A three-helix minibinder against bacterial 2-isopropylmalate synthase

A proline set among strands is the most distinctive residue of this site on 2-isopropylmalate synthase. Small and hydrophobic side chains surround it, and a separate helix offers a second surface, lined with tyrosine, leucines and polar residues. The binder is a 65-residue minibinder that spans both. All structures here are computed, and each outcome reflects how a model judges the predicted interface, with nothing measured.

Target sequence: MTHRFTTTVELNGKTATGLRVPAEVIEAIGVGKKPPVRVTIGGHTYRSTVAVYSGDYMLPLSAINREAARVSAGDVVEVELEHDTAPRTVDVPDVLANALDARPGARAAFDALSYSKQLQRVLSVESAKQDETRQRRIQAIVDELSA

Starting binder sequence: EETFEEIFAREEAEELMEEEKQEAKKRGEIDNLEEQKEKVVEKFEKEYGEESAKLFKKILYEMFE

Computed backbone of the complex, before any changes:
Amino acid sequence: MTHRFTTTVELNGKTATGLRVPAEVIEAIGVGKKPPVRVTIGGHTYRSTVAVYSGDYMLPLSAINREAARVSAGDVVEVELEHDTAPRTVDVPDVLANALDARPGARAAFDALSYSKQLQRVLSVESAKQDETRQRRIQAIVDELSA
Amino acid sequence: EETFEEIFAREEAEELMEEEKQEAKKRGEIDNLEEQKEKVVEKFEKEYGEESAKLFKKILYEMFE
């Protein structure tokens, strides 16, 4: 179900832009105070998680998404929210995926990591310039997640 | 309680690191993780200034240690 409301792009401090979400919208989504959501502004859709800040509901609005939506702090915008039920996934290179799949429980442990921790491990593997280094990093990741 | 600047920095860090990953692939470059983090901090600093970049760098390095 898509929830639509109008809000102003707020600037918190010097850098942090965000969208204030009415409490009625959070209640209508009905999955807690910090729902994962798909956010649509100006025809641009991105994924985020509602934050509770100073007793209110806020969505961070990164510079990348601000640029894509063509909005700035102070703009009045129409926002469409949907509950995001799909897991956010990292593209796992085949060499790492195969190693995770070969060790019982390792892929599940990898999938349970936060998105940033998944991305970090993928970046570590992909940045290896030598096959020996890459395999060593893959093995270390698998050993960590199999313990 | 986490400040909104910290909440924003976490989402920005994920977005910028993913963007840097894709740009490095386009260039055919193989940057190590430390080089990628340095580039992302520089992008943030250029946009928001040195003072704001100090908080961002702390958050980024905690997330991608």

Each design mutates the template, meaning the best binder so far, and is compared with it. Mutations always refer to the binder.

E14Y, in the first helix, ranks worse. The original glutamate forms a salt bridge with target R88 and lies against Y115 and S116. Tyrosine gives up that charge and adds a bulky ring, either of which could be the problem. The model cannot place this variant reliably, so its new contacts are unknown, and the template is unchanged.

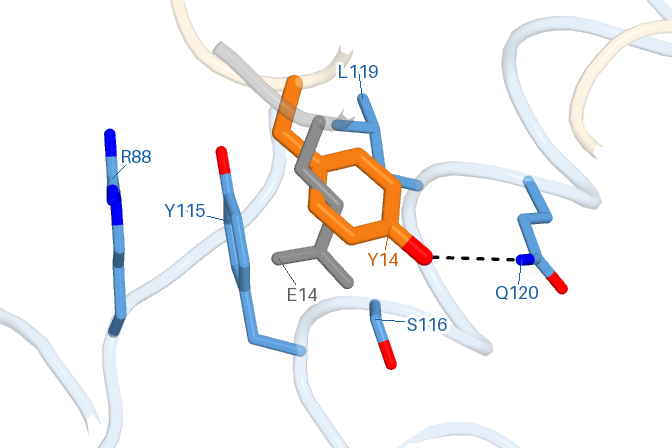
E14Y beside target R88, Y115 and S116, with the old side chain in gray, the new one in orange and target residues in blue. Dashes in these pictures mark polar contacts in a single prediction; the text counts only contacts that most of the models share.

With E12K, also in the first helix, predicted binding is far weaker. Binder E12 rests against target S62 and hydrogen bonds to the backbone of A63. A carboxylate can accept a bond from a backbone amide and lysine cannot, a plausible cause, although the variant's pose is too uncertain to confirm it. E12 stays.

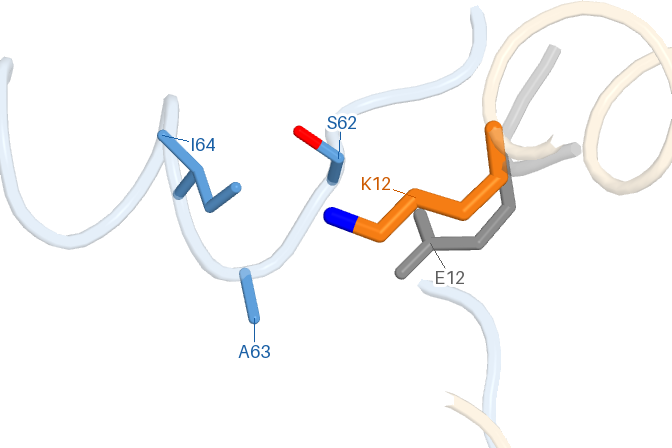
E12K with target S62, A63 and I64.

E11Y is predicted to be harmless. Glutamate at this first-helix position hydrogen bonds to target S48 and touches P60. Tyrosine lies against both and bonds to the backbone of R47 instead. One polar contact seems to substitute for another, and with no net gain the template keeps E11.

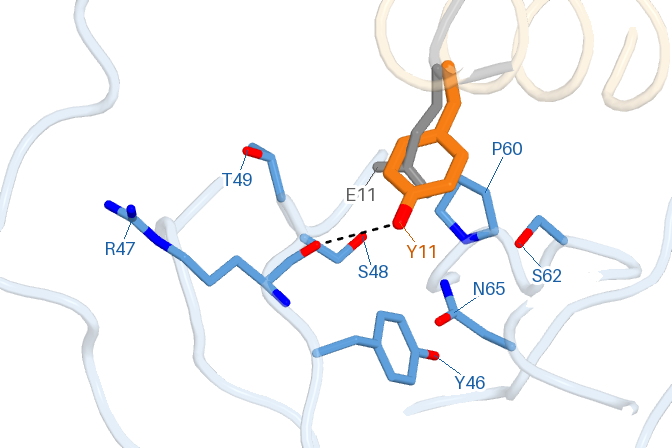
E11Y among target R47, S48, T49 and P60.

E51M, in the third helix, ranks about the same. The salt bridge to target K14 disappears, and methionine finds no lasting partner. Exposed salt bridges often contribute little because water competes for both charges, and this one looks dispensable. The mutation is not kept.

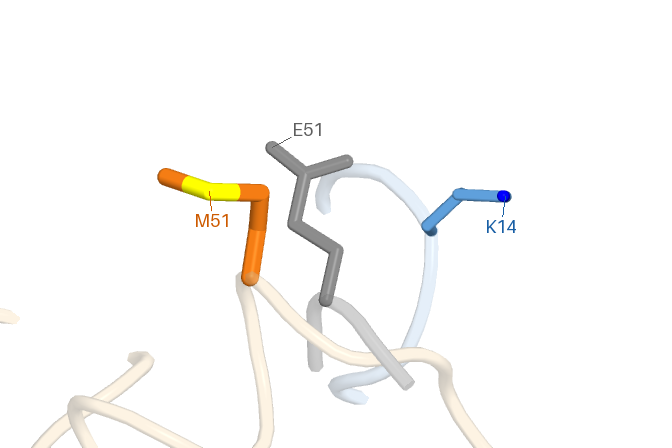
E51M and target K14.

Together, N32F and E51L are computed to be strongly unfavorable. Binder N32, in the loop before the second helix, only grazes target S127, while E51 pairs with K14. No dependable pose emerges for the variant. Since methionine at 51 is tolerated, suspicion falls on replacing a polar loop residue with phenylalanine, but neither mutation is tested alone. Both are dropped.

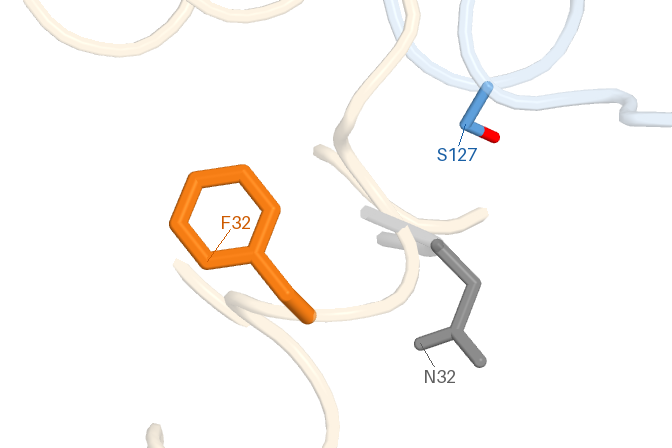
N32F near target S127, with the variant laid onto the earlier design's pose.

The combination of Q36A, F64Y and E65N ranks better. In the second helix, alanine gives up a faint contact with target L123. At the binder's C-terminus, Y64 keeps the phenylalanine's contacts with target S116 and L119 but loses those with Q120 and L123. N65 retains a backbone hydrogen bond to Q120 and adds a hydrogen bond to K117. That addition may help, though credit cannot be divided among the mutations. All three enter the template.

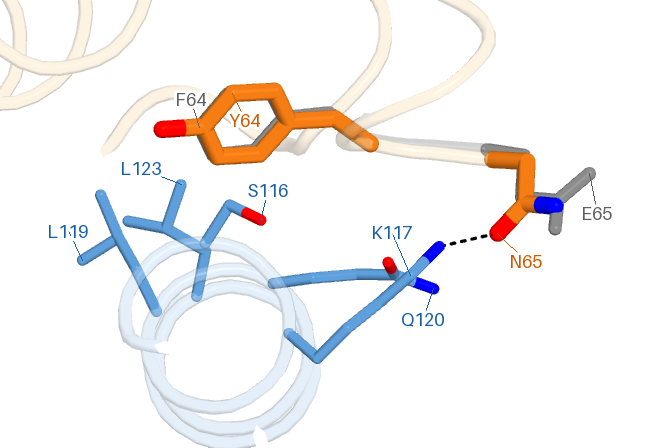
F64Y and E65N against target S116, K117, L119, Q120 and L123.

Predicted binding is stronger with K21Y, in the first helix. Lysine lies along target L119 and L123 and forms a salt bridge with E126. Tyrosine keeps the leucine contacts, extends to V122 and both touches and hydrogen bonds to E126. A ring with a hydroxyl tip seems well matched to a hydrophobic patch with an acidic rim. Binder E18 also comes against target Y115, and this design becomes the template.

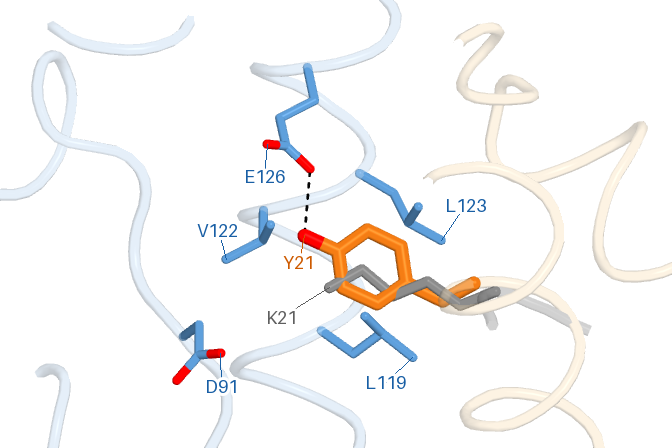
K21Y over target L119, V122, L123 and E126.

Pairing E1W with I7V leaves the ranking essentially unchanged. At the N-terminus, tryptophan exchanges a hydrogen bond to the backbone of target S54 for contact with Y53. In the first helix, the shorter valine still reaches target P60 but no longer A51. Gains and losses may cancel, or both may be small. Neither mutation is adopted.

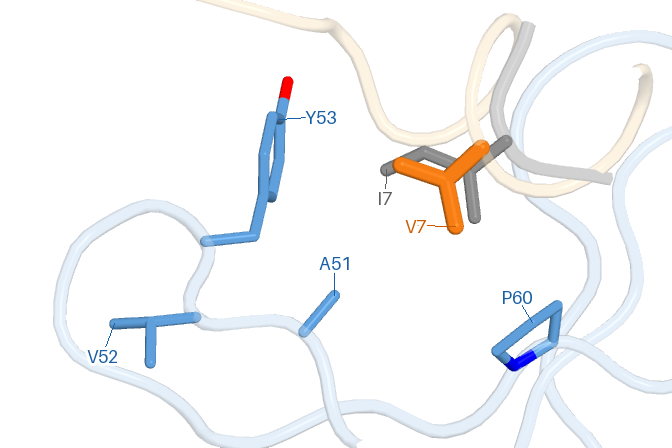
I7V near target A51, Y53 and P60.

A36R with S52T is predicted to be harmful. Arginine reaches from the second helix to target L123, and threonine in the third helix settles against T15, where the smaller residues make only glancing contact. Binder K25 gains a salt bridge to target D91, while binder I30 loses touch with E126. The added contacts do not explain the decline, and the template keeps A36 and S52.

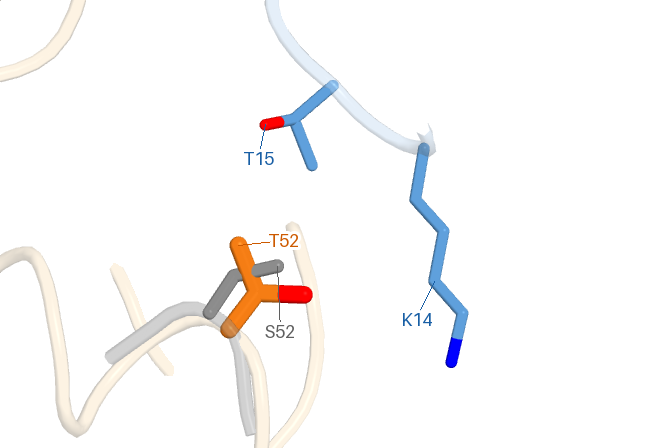
S52T beside target K14 and T15.

Y48F, in the second helix, is computed to be neutral. Either ring sits against target T15 and A63, which suggests that the hydroxyl adds little in this template. Y48 remains.

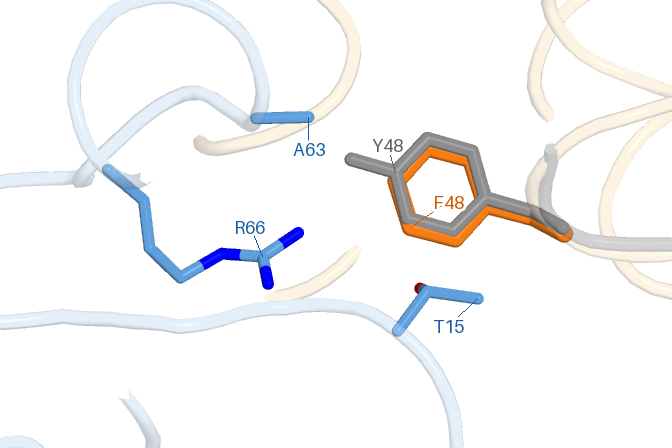
Y48F with target T15, A63 and R66.

E14D is computed to be favorable. By this stage binder E14 has no steady salt bridge to target R88 and simply touches Y115, as the aspartate also does. Elsewhere, binder M63 gains a backbone hydrogen bond to target S116, but that bond also appears in neutral designs, so the contacts leave the gain unexplained. Given the tyrosine result, a compact acidic residue may fit best here. D14 is carried forward.

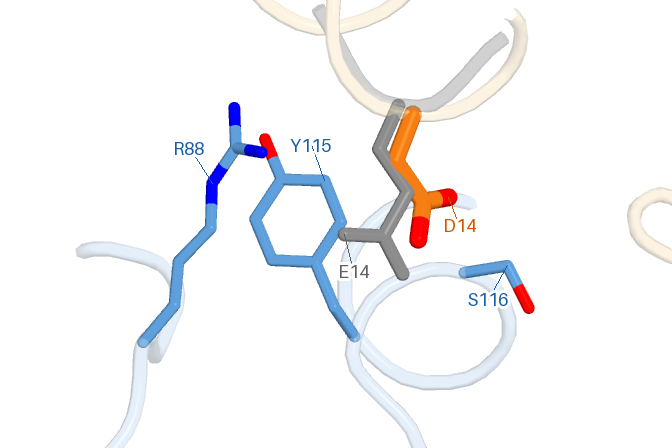
E14D near target R88, Y115 and S116.

The double mutation E5P and L33P ranks better. Position 5, early in the first helix, only brushes the target around N12 and A16 with either residue. At the start of the second helix, leucine touches target Q120, whereas proline meets Q120, L123 and S124. Proline often suits a helix's first turn, and its compact ring may let the surfaces approach more closely. Binder F4 also gains contact with target T17, and binder S52 a hydrogen bond to T15. Both prolines join the template.

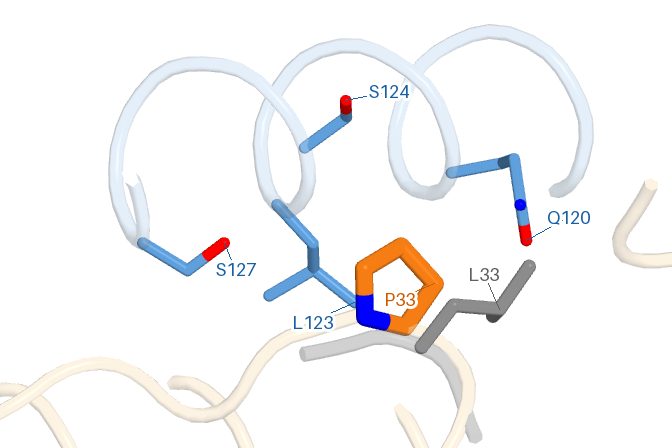
L33P against target Q120, L123, S124 and S127.

E11H, E47K and E50K together make no real difference to predicted binding. Histidine loses the glutamate's hydrogen bonds to target S48 and the T49 backbone but lies against Y46, S48, P60 and S62. In the second helix, K47 removes a like-charge pairing with target E67 while loosening contact with A63. Position 50, in the third helix, stays clear of the target. Position 11 again seems accommodating, though offsetting effects are possible, and none of the mutations is retained.

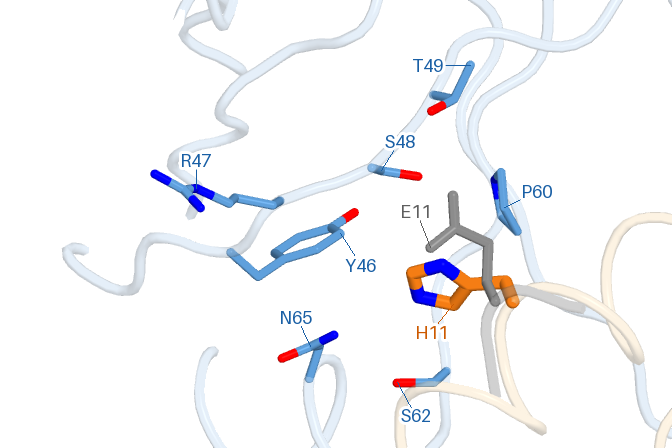
E11H among target Y46, S48, T49, P60 and S62.

E15F, in the first helix, gives weaker predicted binding. The glutamate skims target S62 and N65, while the phenylalanine skims R47 and R88 in a shifted pose. Binder D14 and E18 gain contacts with target R88, but binder F4 loses P60, F8 loses A16 and E11 loses its hydrogen bond to S48. The ring appears to unsettle the helix's seating without finding a pocket, so E15 stays.

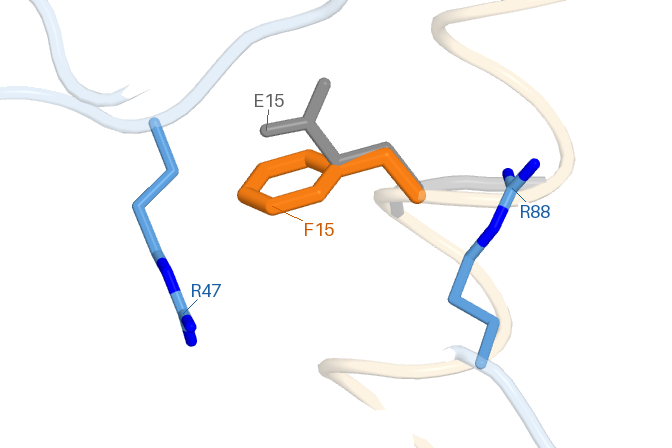
E15F near target R47 and R88, with the old binder laid onto the new pose.

M17H ranks far worse. This first-helix methionine only lightly touches target L119 and L123. Histidine makes firmer contact with L119, but binder M63 loses its backbone hydrogen bond to target K117. Those changes seem small for so large a drop. Perhaps a rigid, polar ring fits poorly beside the leucines or disturbs the binder's own packing. M17 is retained.

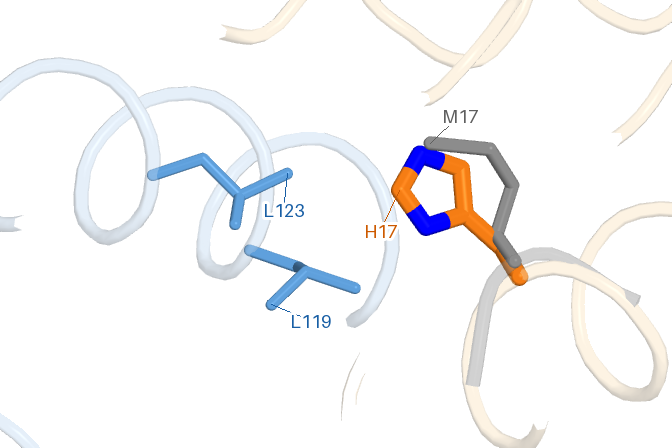
M17H beside target L119 and L123.

P5E, which restores the starting residue, is predicted to be harmless. Glutamate again brushes the target from N12 to A16, and the hydrogen bond between binder S52 and target T15 goes without apparent cost. Because this design keeps P33, it points to L33P as the main source of that pair's gain. The template keeps P5.

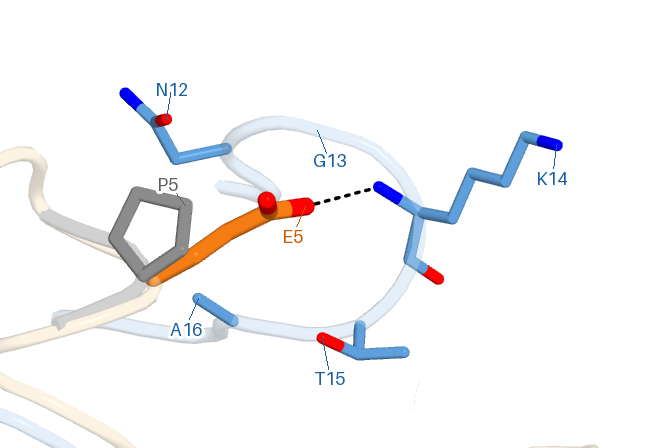
P5E alongside target N12, G13, K14, T15 and A16.

E1Y with T3V, both in the N-terminal loop, is computed to be unfavorable. Tyrosine loses the hydrogen bond to the backbone of target S54 and finds no stable replacement. Valine, like threonine, only grazes target Y53. The bond from binder S52 to target T15 is also lost. Neither mutation is kept.

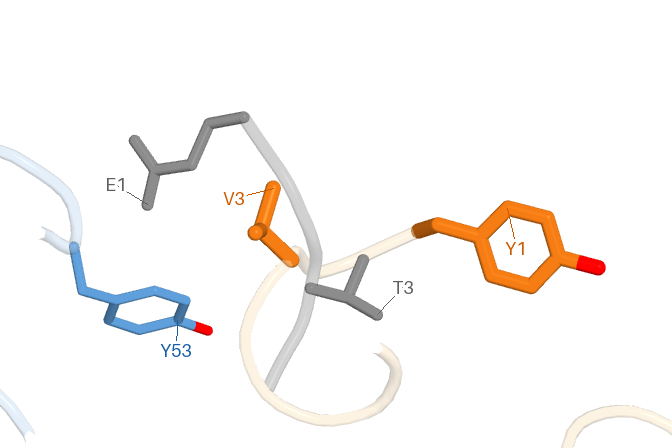
E1Y and T3V near target Y53, with the old binder laid onto the new pose.

Predicted binding is much weaker with E18A and Y21L, both in the first helix. Alanine touches target Y115 and S116 but cannot make the glutamate's hydrogen bond to Y115. Leucine keeps L119 and L123 and adds Q120, yet loses all contact with E126. Binder D14 moves from target Y115 to bond with S114 and S116, and binder I30 and P33 lose E126 and Q120 respectively. Hydrophobic contact alone seems insufficient along this helix, though the two effects cannot be separated. The template stands.

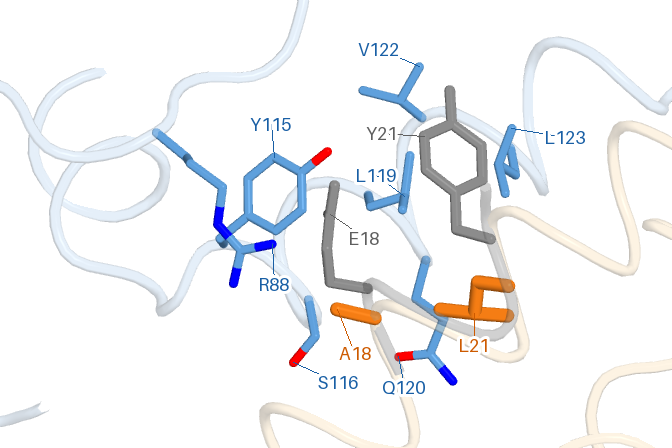
Y21L and E18A against target Y115, S116, L119, Q120 and L123.

E1Y alone ranks worse, so T3V is not needed for the earlier decline. Again the bond to target S54 goes and the tyrosine has no steady partner. The bond from binder S52 to target T15 also goes, but P5E tolerates that loss. Tryptophan at position 1, tested alongside I7V, loses S54 but reaches Y53 with no net change. The likely cost is therefore giving up the S54 bond with nothing in return, and E1 stays.

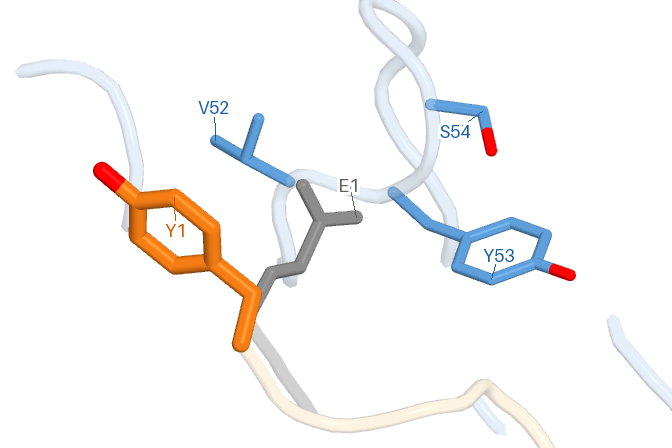
E1Y near target V52, Y53 and S54.

The best design overall is the template produced by E5P and L33P, which also carries E14D, K21Y, Q36A, F64Y and E65N. It ranks far better than the starting binder, and its interface is predicted with confidence.

Final binder sequence: EETFPEIFAREEADELMEEEYQEAKKRGEIDNPEEAKEKVVEKFEKEYGEESAKLFKKILYEMYN

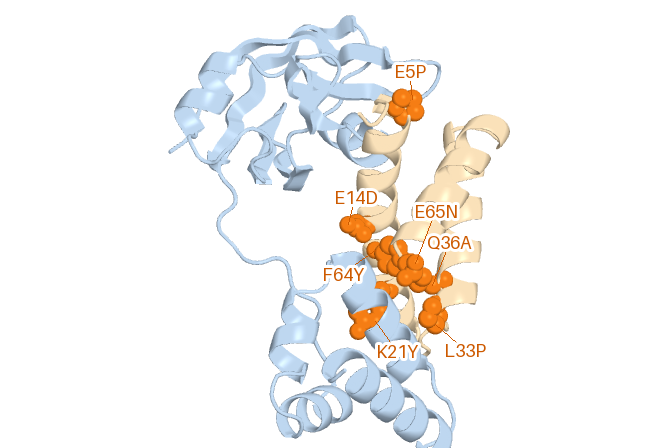
The final complex, with the target in pale blue, the binder in pale orange and side chains that differ from the start as orange spheres.

On the target's strands, the predictions favor hydrophobic side chains from the binder's first helix. Binder F4 and F8 cover target A16 and P60, and I7 meets A51 and Y53, although the phenylalanines are never varied. Around them, the model prefers glutamate at binder position 12, beside target S62, and at position 1, bonded to S54. Positions 5, 11 and 51 tolerate some change, and either tyrosine or phenylalanine serves at 48.

On the target's helix, the predictions favor tyrosine at binder position 21, spanning L119 and L123 and bonding to E126, and proline at 33, against Q120, L123 and S124. They also favor a short acid at 14 beside Y115, methionine at 17 and, less certainly, glutamate at 18. Binder Y64 and N65, favored only as a group with A36, hold the stretch from target S116 to Q120.

The predictions argue against lysine at 12, histidine at 17 and removing the hydrogen-bonding groups at 18 and 21 together. They also discourage aromatic rings that have no clear surface to cover, as with tyrosine at 1, phenylalanine at 15 and possibly the rings tried at 14 and 32.